Substitutions in an antibody against D-aminoacyl-tRNA deacylase

The surface covered by our binder is a patchwork of loops, strands and helix ends on D-aminoacyl-tRNA deacylase from Stutzerimonas stutzeri, with charged side chains, small nonpolar patches and exposed backbone. The binder is an antibody Fv. Every structure and every verdict on binding here is computed rather than measured.

Target sequence: MKGLIQRVRHARVEVAGEIVGAIDQGLLVLVGVEREDDQARADKLLHKLLNYRVFGDEQGKMNRSLKDIGGGLLLVSQFTLAADTRSGLRPSFSSAAPPAHGEALYDYLLARARDQHPEVACGRFGAEMQVHLVNDGPVTFLLES

Starting design: VH: QVQLQESGPGLVKPSETLSLTCTVSGFPVSKYNWHWVRQAPGKGLEWLGVILGSGGTKYNTPFTSRLTISVDTSKNQFSLKLSSVTAADTAVYYCARLLQTPLDHWGQGTLVTVSS VL: EIVLTQSPDFQSVTPKEKVTITCRASQSVDGLVHWYQQKPDQSPKLLIKHTSVLESGIPSRFSGSGSGTDFTLTINSLEAEDAATYYCQQMRRNIVTFGQGTKLEIK

Folding the sequences together gives this model.
Amino acid sequence: MKGLIQRVRHARVEVAGEIVGAIDQGLLVLVGVEREDDQARADKLLHKLLNYRVFGDEQGKMNRSLKDIGGGLLLVSQFTLAADTRSGLRPSFSSAAPPAHGEALYDYLLARARDQHPEVACGRFGAEMQVHLVNDGPVTFLLES
Amino acid sequence: QVQLQESGPGLVKPSETLSLTCTVSGFPVSKYNWHWVRQAPGKGLEWLGVILGSGGTKYNTPFTSRLTISVDTSKNQFSLKLSSVTAADTAVYYCARLLQTPLDHWGQGTLVTVSS
Amino acid sequence: EIVLTQSPDFQSVTPKEKVTITCRASQSVDGLVHWYQQKPDQSPKLLIKHTSVLESGIPSRFSGSGSGTDFTLTINSLEAEDAATYYCQQMRRNIVTFGQGTKLEIK
């Protein structure tokens, strides 16, 4: 399971002009569910999302996690993140989960995040979304489980 | 249903410590970020500070030397202590829950009077 | 530190009129301002979250808008029960600030 994380000053998701999720300082995560993903891989990704040290300490060194700063976690489904882009000028989605499996694991990840972290927001699965963010840094990582 | 209730003495003497507790019902206190806000008579809302679900705290600048916010997970409570109080600390004190940046649930408030 | 300045501080209003309250930030706030209503001797009540999203159970006569430094709360057809003090709020890095408040009274 892939999570493209961006460290943000703030972020939000709009659907048809309506805000459906918003955070202040934290992580915006684009979640790509792959065909062979399961709940164990979702749990492993979530552990990384909450504990990966990407926030500055008192000396400005990246020694703090999302949990340490009490930041927001904004989870956005992004099926194109599971694309194979290695050949040609067209993406291959053979590695992406079918929509039903992708949604089930995204919903599982979201529910598990809400059990473990105070500040969790989400997009709308399968919707056309406008994602607004200010990347703070920039700092961007592709986390994989 | 999330419910918040402030409790503590309604009268505190000058130079002493104001101590309040917020009892949380409906959710574990460890799952959210919890705030204290006060309102002096006839005045606006003044944010005091927050305790994070992780246990960290942040305080409004004027209060950093006098304010302590703590949590008791076994009682599902969080607390405020404000030291060296004066008549200027007379206010209604509210506890509140933060959810996705707004304060969506507030306690009923408790008046604390600082008087000799 | 972000300072929120509301306008007006006080307004005497007539039922059925449209009322607009403004909230100006000292520096840009990217779209996340919240509005509270406080009636006498009551706790503040969340009306509008995330600039424009009505909280559950809030009448549709309330609306919010704005971006950057300028935000508004609108009451489209004032009811007598809307006499209250209104506050805007923002948060940055877990630091919360409120506007000074706007008191509405019925003529």

The prefixes H: and L: mark the binder's heavy and light chains, each numbered sequentially; unprefixed residues belong to the target. At the start, H:K31 forms a salt bridge with D115, while H:T101 and L:M91 rest against D24. H:Q100 hydrogen-bonds to E119, L:R93 to D24, and L:N94 to the backbone of I69 and G70. Each candidate is made from, and compared with, the best design so far, called the parent sequence.

1. Problem: A candidate with S to Q at position H:54 and Q to H at position H:100 binds about as well as the parent sequence. True or false? Solution: False; predicted binding is far worse. In the parent, H:S54 in CDR-H2 grazes K67, and H:Q100 in CDR-H3 meets E119 and A121. The candidate cannot be placed reliably on the target, so contacts cannot show which substitution is responsible. Both are dropped.

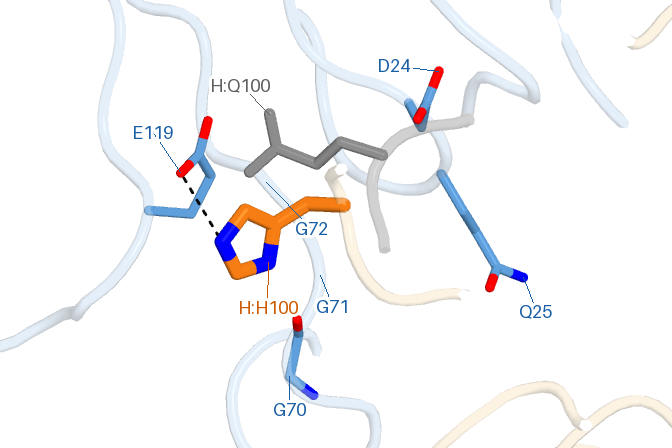
Q to H at position H:100 near D24, G70 and E119, with the old binder laid onto the new pose; close-ups show old side chains gray, new ones orange and target residues blue. Each close-up shows one of several predicted models, with close polar atoms joined by dashes; the text counts only contacts that most of the models share.

2. Problem: Do S to N at position H:30, Y to H at position H:32 and G to L at position L:31 weaken or strengthen association? Solution: Neither, by prediction, so the parent stays. In CDR-H1, H:N30 loses a faint contact with P118, while H:H32 keeps one. The CDR-L1 leucine reaches R12 and I19, and L:D30 pairs with R12, but L:N94 loses its bond to G70. Gains and losses may cancel.

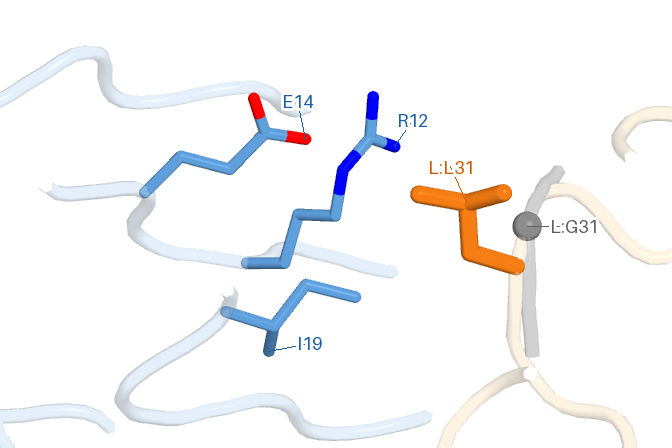
G to L at position L:31, with R12, E14 and I19.

3. Problem: Predict the effect of V to D at position L:29 on complex formation. Solution: It is predicted to be favoured, and this candidate becomes the parent sequence. The CDR-L1 valine has no lasting target contact, whereas aspartate forms a salt bridge with R9 and a backbone hydrogen bond to H10. A negative charge beside arginine plausibly recruits an idle position into the interface.

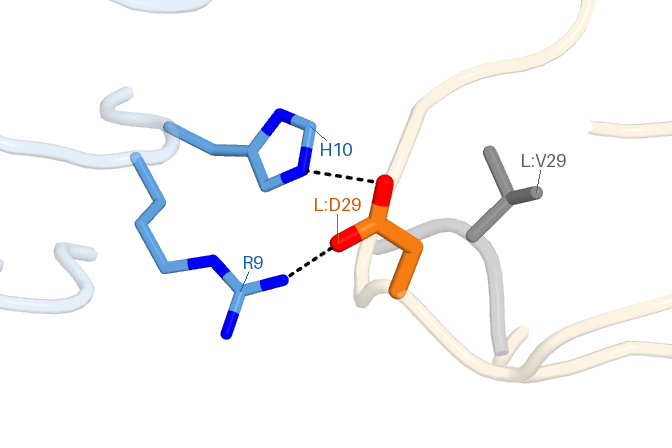
V to D at position L:29, with R9 and H10.

4. Problem: G to N at position H:56, P to E at position H:102 and M to N at position L:91 leave binding about equal. True or false? Solution: False; computed binding is much worse, and the parent stays. Of the original residues, only L:M91 in CDR-L3 steadily touches the target, at D24. Removing proline might loosen CDR-H3, but without a dependable model of the complex the cause remains open.

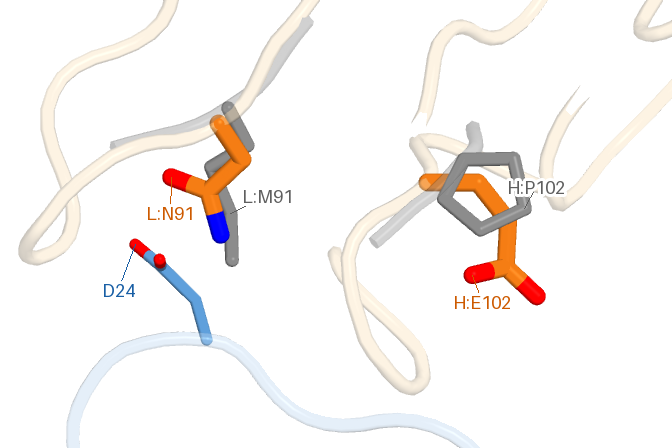
M to N at position L:91 and P to E at position H:102, with D24.

5. Problem: Does G to Y at position L:31 weaken or strengthen association? Solution: It is expected to do neither, and is not kept. Tyrosine leans on H10, which glycine only brushes, and H:L52 gains contact with G70, but the bridge from H:K31 to D115 disappears. As in candidate 2, filling this space brings no evident advantage.

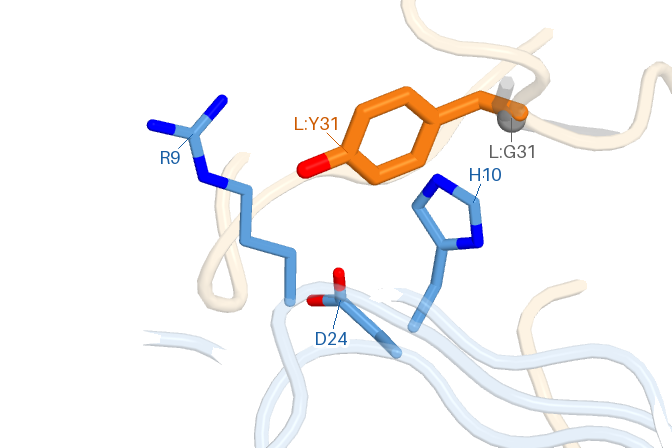
G to Y at position L:31, with R9, H10 and D24.

6. Problem: Predict how Y to F at position H:32, G to F at position H:53 and G to N at position H:56 affect complex formation. Solution: It is predicted to be essentially unaffected, so the parent stands. Both phenylalanines firm up marginal contacts with P118, and H:F53 also reaches K67 and H117. H:N56 adds a hydrogen bond to the D68 backbone. However, H:K31 loses its salt bridge and H:Q100 releases A22 and A121 while bonding to V120, perhaps offsetting the added packing.

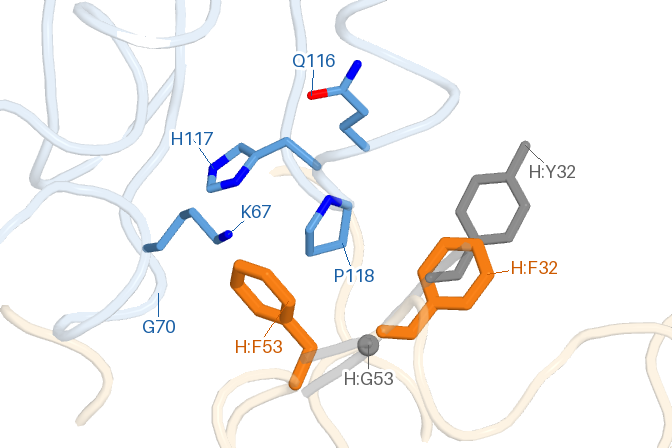
G to F at position H:53 and Y to F at position H:32, with K67, H117 and P118.

7. Problem: With N to H at position H:33 and M to K at position L:91, candidate and parent bind about equally. True or false? Solution: False; the candidate is predicted to bind better and becomes the parent sequence. Histidine in CDR-H1 retains contact with P118 and adds packing and a hydrogen bond at G70. Where methionine simply lies against D24, lysine forms salt bridges with D24 and E119, although H:Q100 loses hydrogen bonds. Matching this acidic pair is a likely benefit, but neither substitution is tested alone.

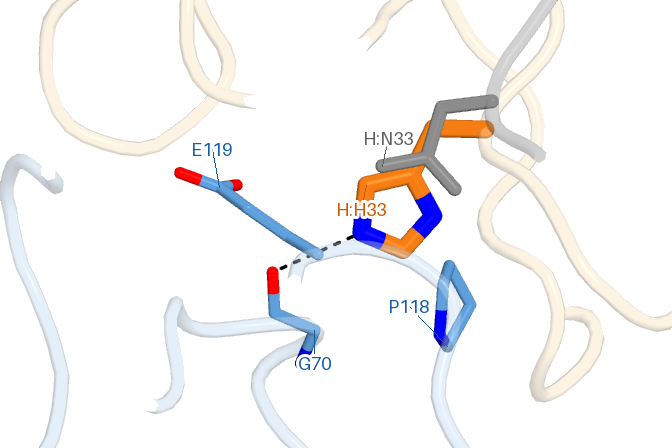
N to H at position H:33, with G70, P118 and E119.

8. Problem: Is association weakened or strengthened by H to L at position H:33, Q to R at position H:100 and D to L at position L:30? Solution: It is weakened in the prediction, and the parent stays. H:L33 still meets P118, but its side chain cannot hydrogen-bond to G70. H:R100 trades contact with A121 for a bond to the V120 backbone and brings positive charge near R114. L:L30 keeps contact with H10 and adds a backbone bond. The lost G70 bond and charge repulsion are both plausible costs.

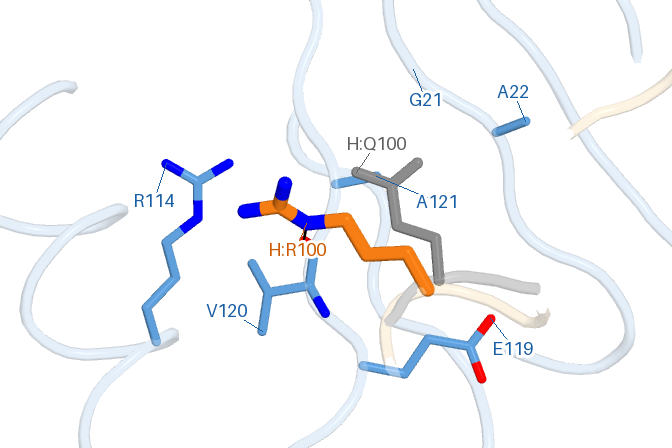
Q to R at position H:100, with R114, V120 and A121.

9. Problem: What does R to S at position L:93 do to complex formation? Solution: Formation is predicted to be disfavoured, so arginine stays in CDR-L3. Serine preserves the backbone bond to D24 and replaces packing against Q25 with a hydrogen bond. It also removes a positive charge near R9, which might seem helpful. The long side chain may be worth more than that relief, though CDR-L1 contacts also shift.

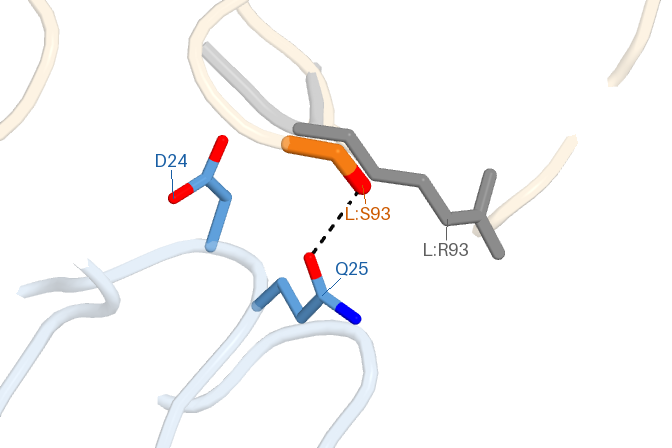
R to S at position L:93, with D24 and Q25.

10. Problem: H to N at position H:33, N to Q at position L:94 and V to P at position L:96 leave binding about equal. True or false? Solution: True, as modelled, and the parent is retained. H:N33 and L:Q94 both preserve hydrogen bonds to the G70 backbone, though the bond to I69 goes. Neither residue at L:96 steadily engages the target. This stretch of backbone seems to accept different polar partners.

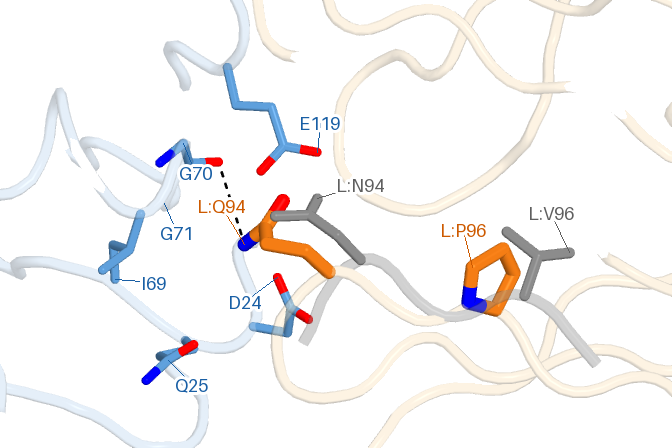
N to Q at position L:94 and V to P at position L:96, with I69, G70 and G71.

11. Problem: Does Q to L at position H:100 weaken or strengthen association? Solution: It weakens predicted association, so glutamine stays. Leucine extends contact from A121 to E119 and V120, with a backbone bond to E119. Meanwhile H:K31 loses its salt bridge, H:H33 its packing against P118, and L:D30 its packing against H10. A closer local fit may come at the expense of the wider interface.

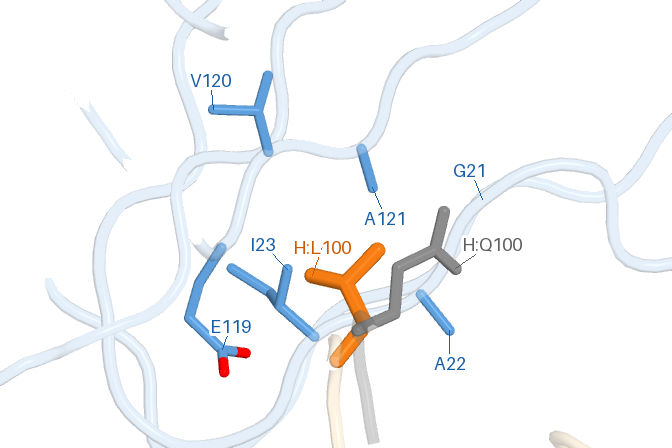
Q to L at position H:100, with E119, V120 and A121.

12. Problem: Predict the effect of H to Y at position H:33 and G to A at position H:53 on complex formation. Solution: No real change is predicted, and neither is kept. Tyrosine reproduces histidine's contacts with G70 and P118, and alanine sits more fully against P118 than glycine. Elsewhere, new hydrogen bonds to E119 and H10 accompany lost packing at A121, R12 and I19, apparently an even exchange.

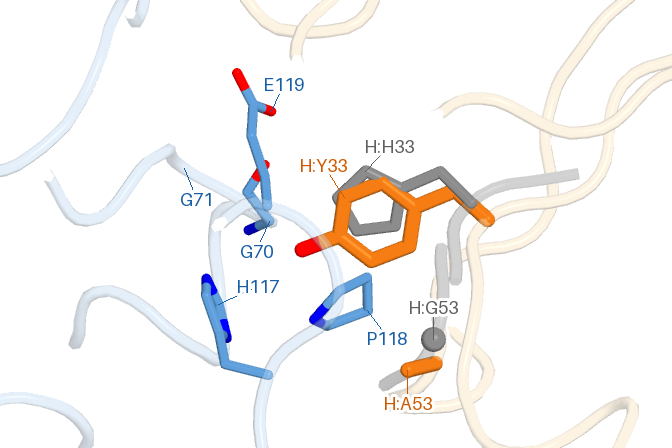
H to Y at position H:33 and G to A at position H:53, with G70 and P118.

13. Problem: A candidate with L to N at position H:98 binds about as well as the parent sequence. True or false? Solution: False; it is expected to bind worse and is dropped. Asparagine hydrogen-bonds to E119, which the CDR-H3 leucine only skims. Yet H:H33 loses its G70 bond and P118 packing, and H:K31 its salt bridge. Leucine may help position the neighbouring loop.

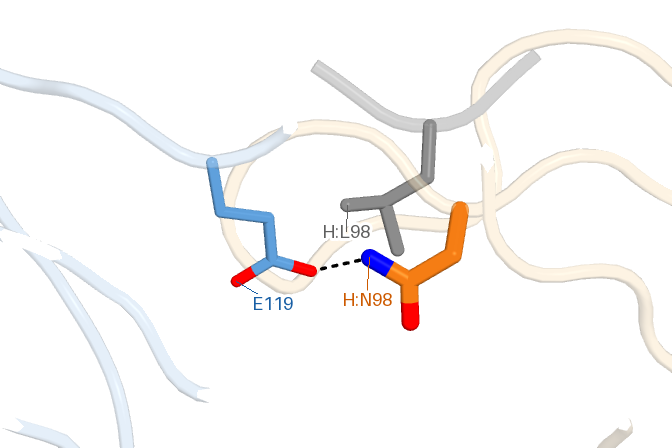
L to N at position H:98, with E119.

14. Problem: Do Y to N at position H:32, H to N at position H:33 and T to V at position H:101 weaken or strengthen association? Solution: They are predicted to strengthen it, giving a new parent sequence. Position H:32 still grazes P118, and H:N33 keeps the G70 bond. Valine gives up threonine's contacts with I23 and D24 and lightly touches P118 and V120. In CDR-H2, H:L52 now meets I69 and H:S54 bonds to the D68 backbone, while H:K31 loses its bridge. The gain may reflect this resettling, but cannot be assigned to one substitution.

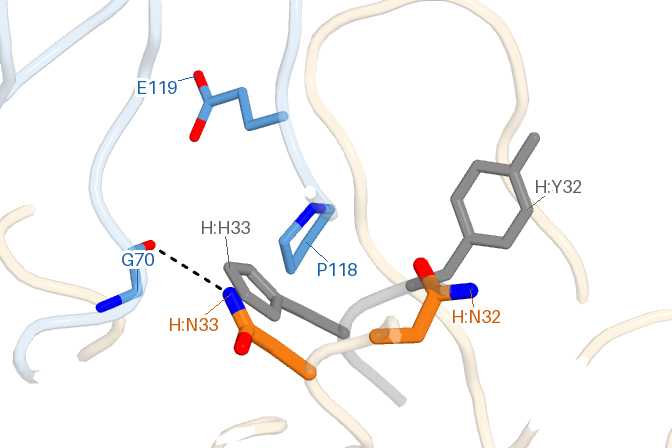
H to N at position H:33 and Y to N at position H:32, with G70, P118 and E119.

15. Problem: Predict how N to F at position H:32 and G to F at position H:53 affect complex formation. Solution: It is predicted to be disfavoured, and the parent stands. Position H:32 remains marginal at P118. Unlike glycine, H:F53 lies against K67, H117 and P118, and the H:K31 bridge returns. However, H:S54 releases D68 and H:N33 releases P118. The rings may displace useful contacts in this parent, whereas candidate 6 accommodates them in a different setting.

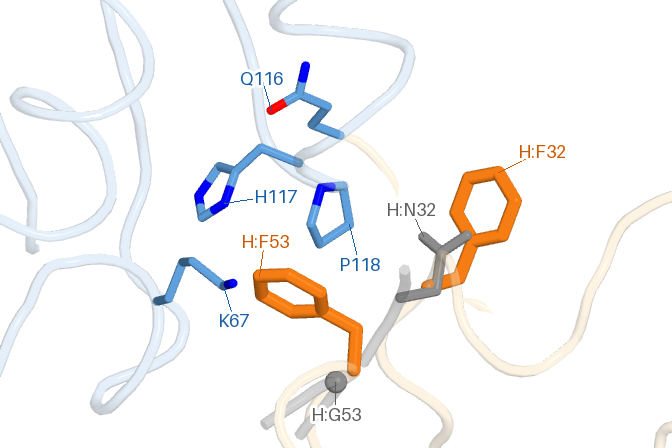
G to F at position H:53 and N to F at position H:32, with K67, H117 and P118.

Candidate 14 is the best design overall, with a confidently modelled interface and far better predicted binding than the start. It carries L:D29, L:K91, H:N32 and H:V101, while H:33 is back to its original asparagine.

Final design: VH: QVQLQESGPGLVKPSETLSLTCTVSGFPVSKNNWHWVRQAPGKGLEWLGVILGSGGTKYNTPFTSRLTISVDTSKNQFSLKLSSVTAADTAVYYCARLLQVPLDHWGQGTLVTVSS VL: EIVLTQSPDFQSVTPKEKVTITCRASQSDDGLVHWYQQKPDQSPKLLIKHTSVLESGIPSRFSGSGSGTDFTLTINSLEAEDAATYYCQQKRRNIVTFGQGTKLEIK

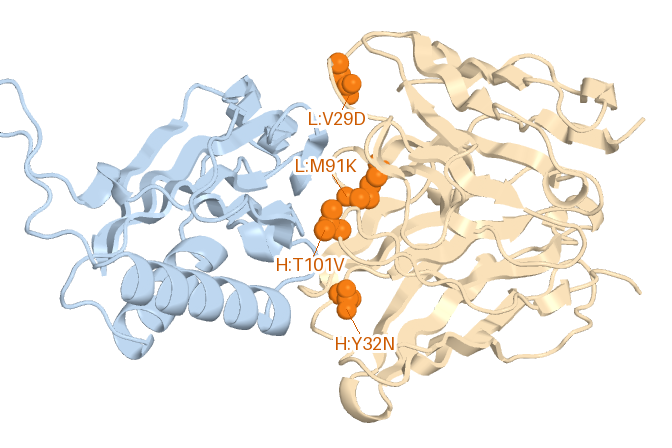
The final complex, with the target pale blue, the binder pale orange and side chains that differ from the start as orange spheres.

What, then, does this target want? In the light chain, the predictions favour lysine at L:91 facing D24 and E119, arginine at L:93 against Q25 and paired with D136, and an amide at L:94 for the backbone around G70. They also favour aspartate at L:29, although the final model retains its backbone bond to H10 without the R9 bridge. L:L32 and L:V53 cover I19, and L:H50 covers A22.

In the heavy chain, they favour a hydrogen-bond donor at H:33 for G70, with asparagine, histidine and tyrosine all serving, alongside leucine at H:52 against I69 and serine at H:54 against D68. They argue against serine at L:93, asparagine at H:98 and, in the final setting, paired phenylalanines at H:32 and H:53. Glutamine is the safest choice at H:100, since every candidate replacing it fares worse, though only leucine is tested alone. Throughout, an added contact is no promise of better predicted binding, because others may be lost with it.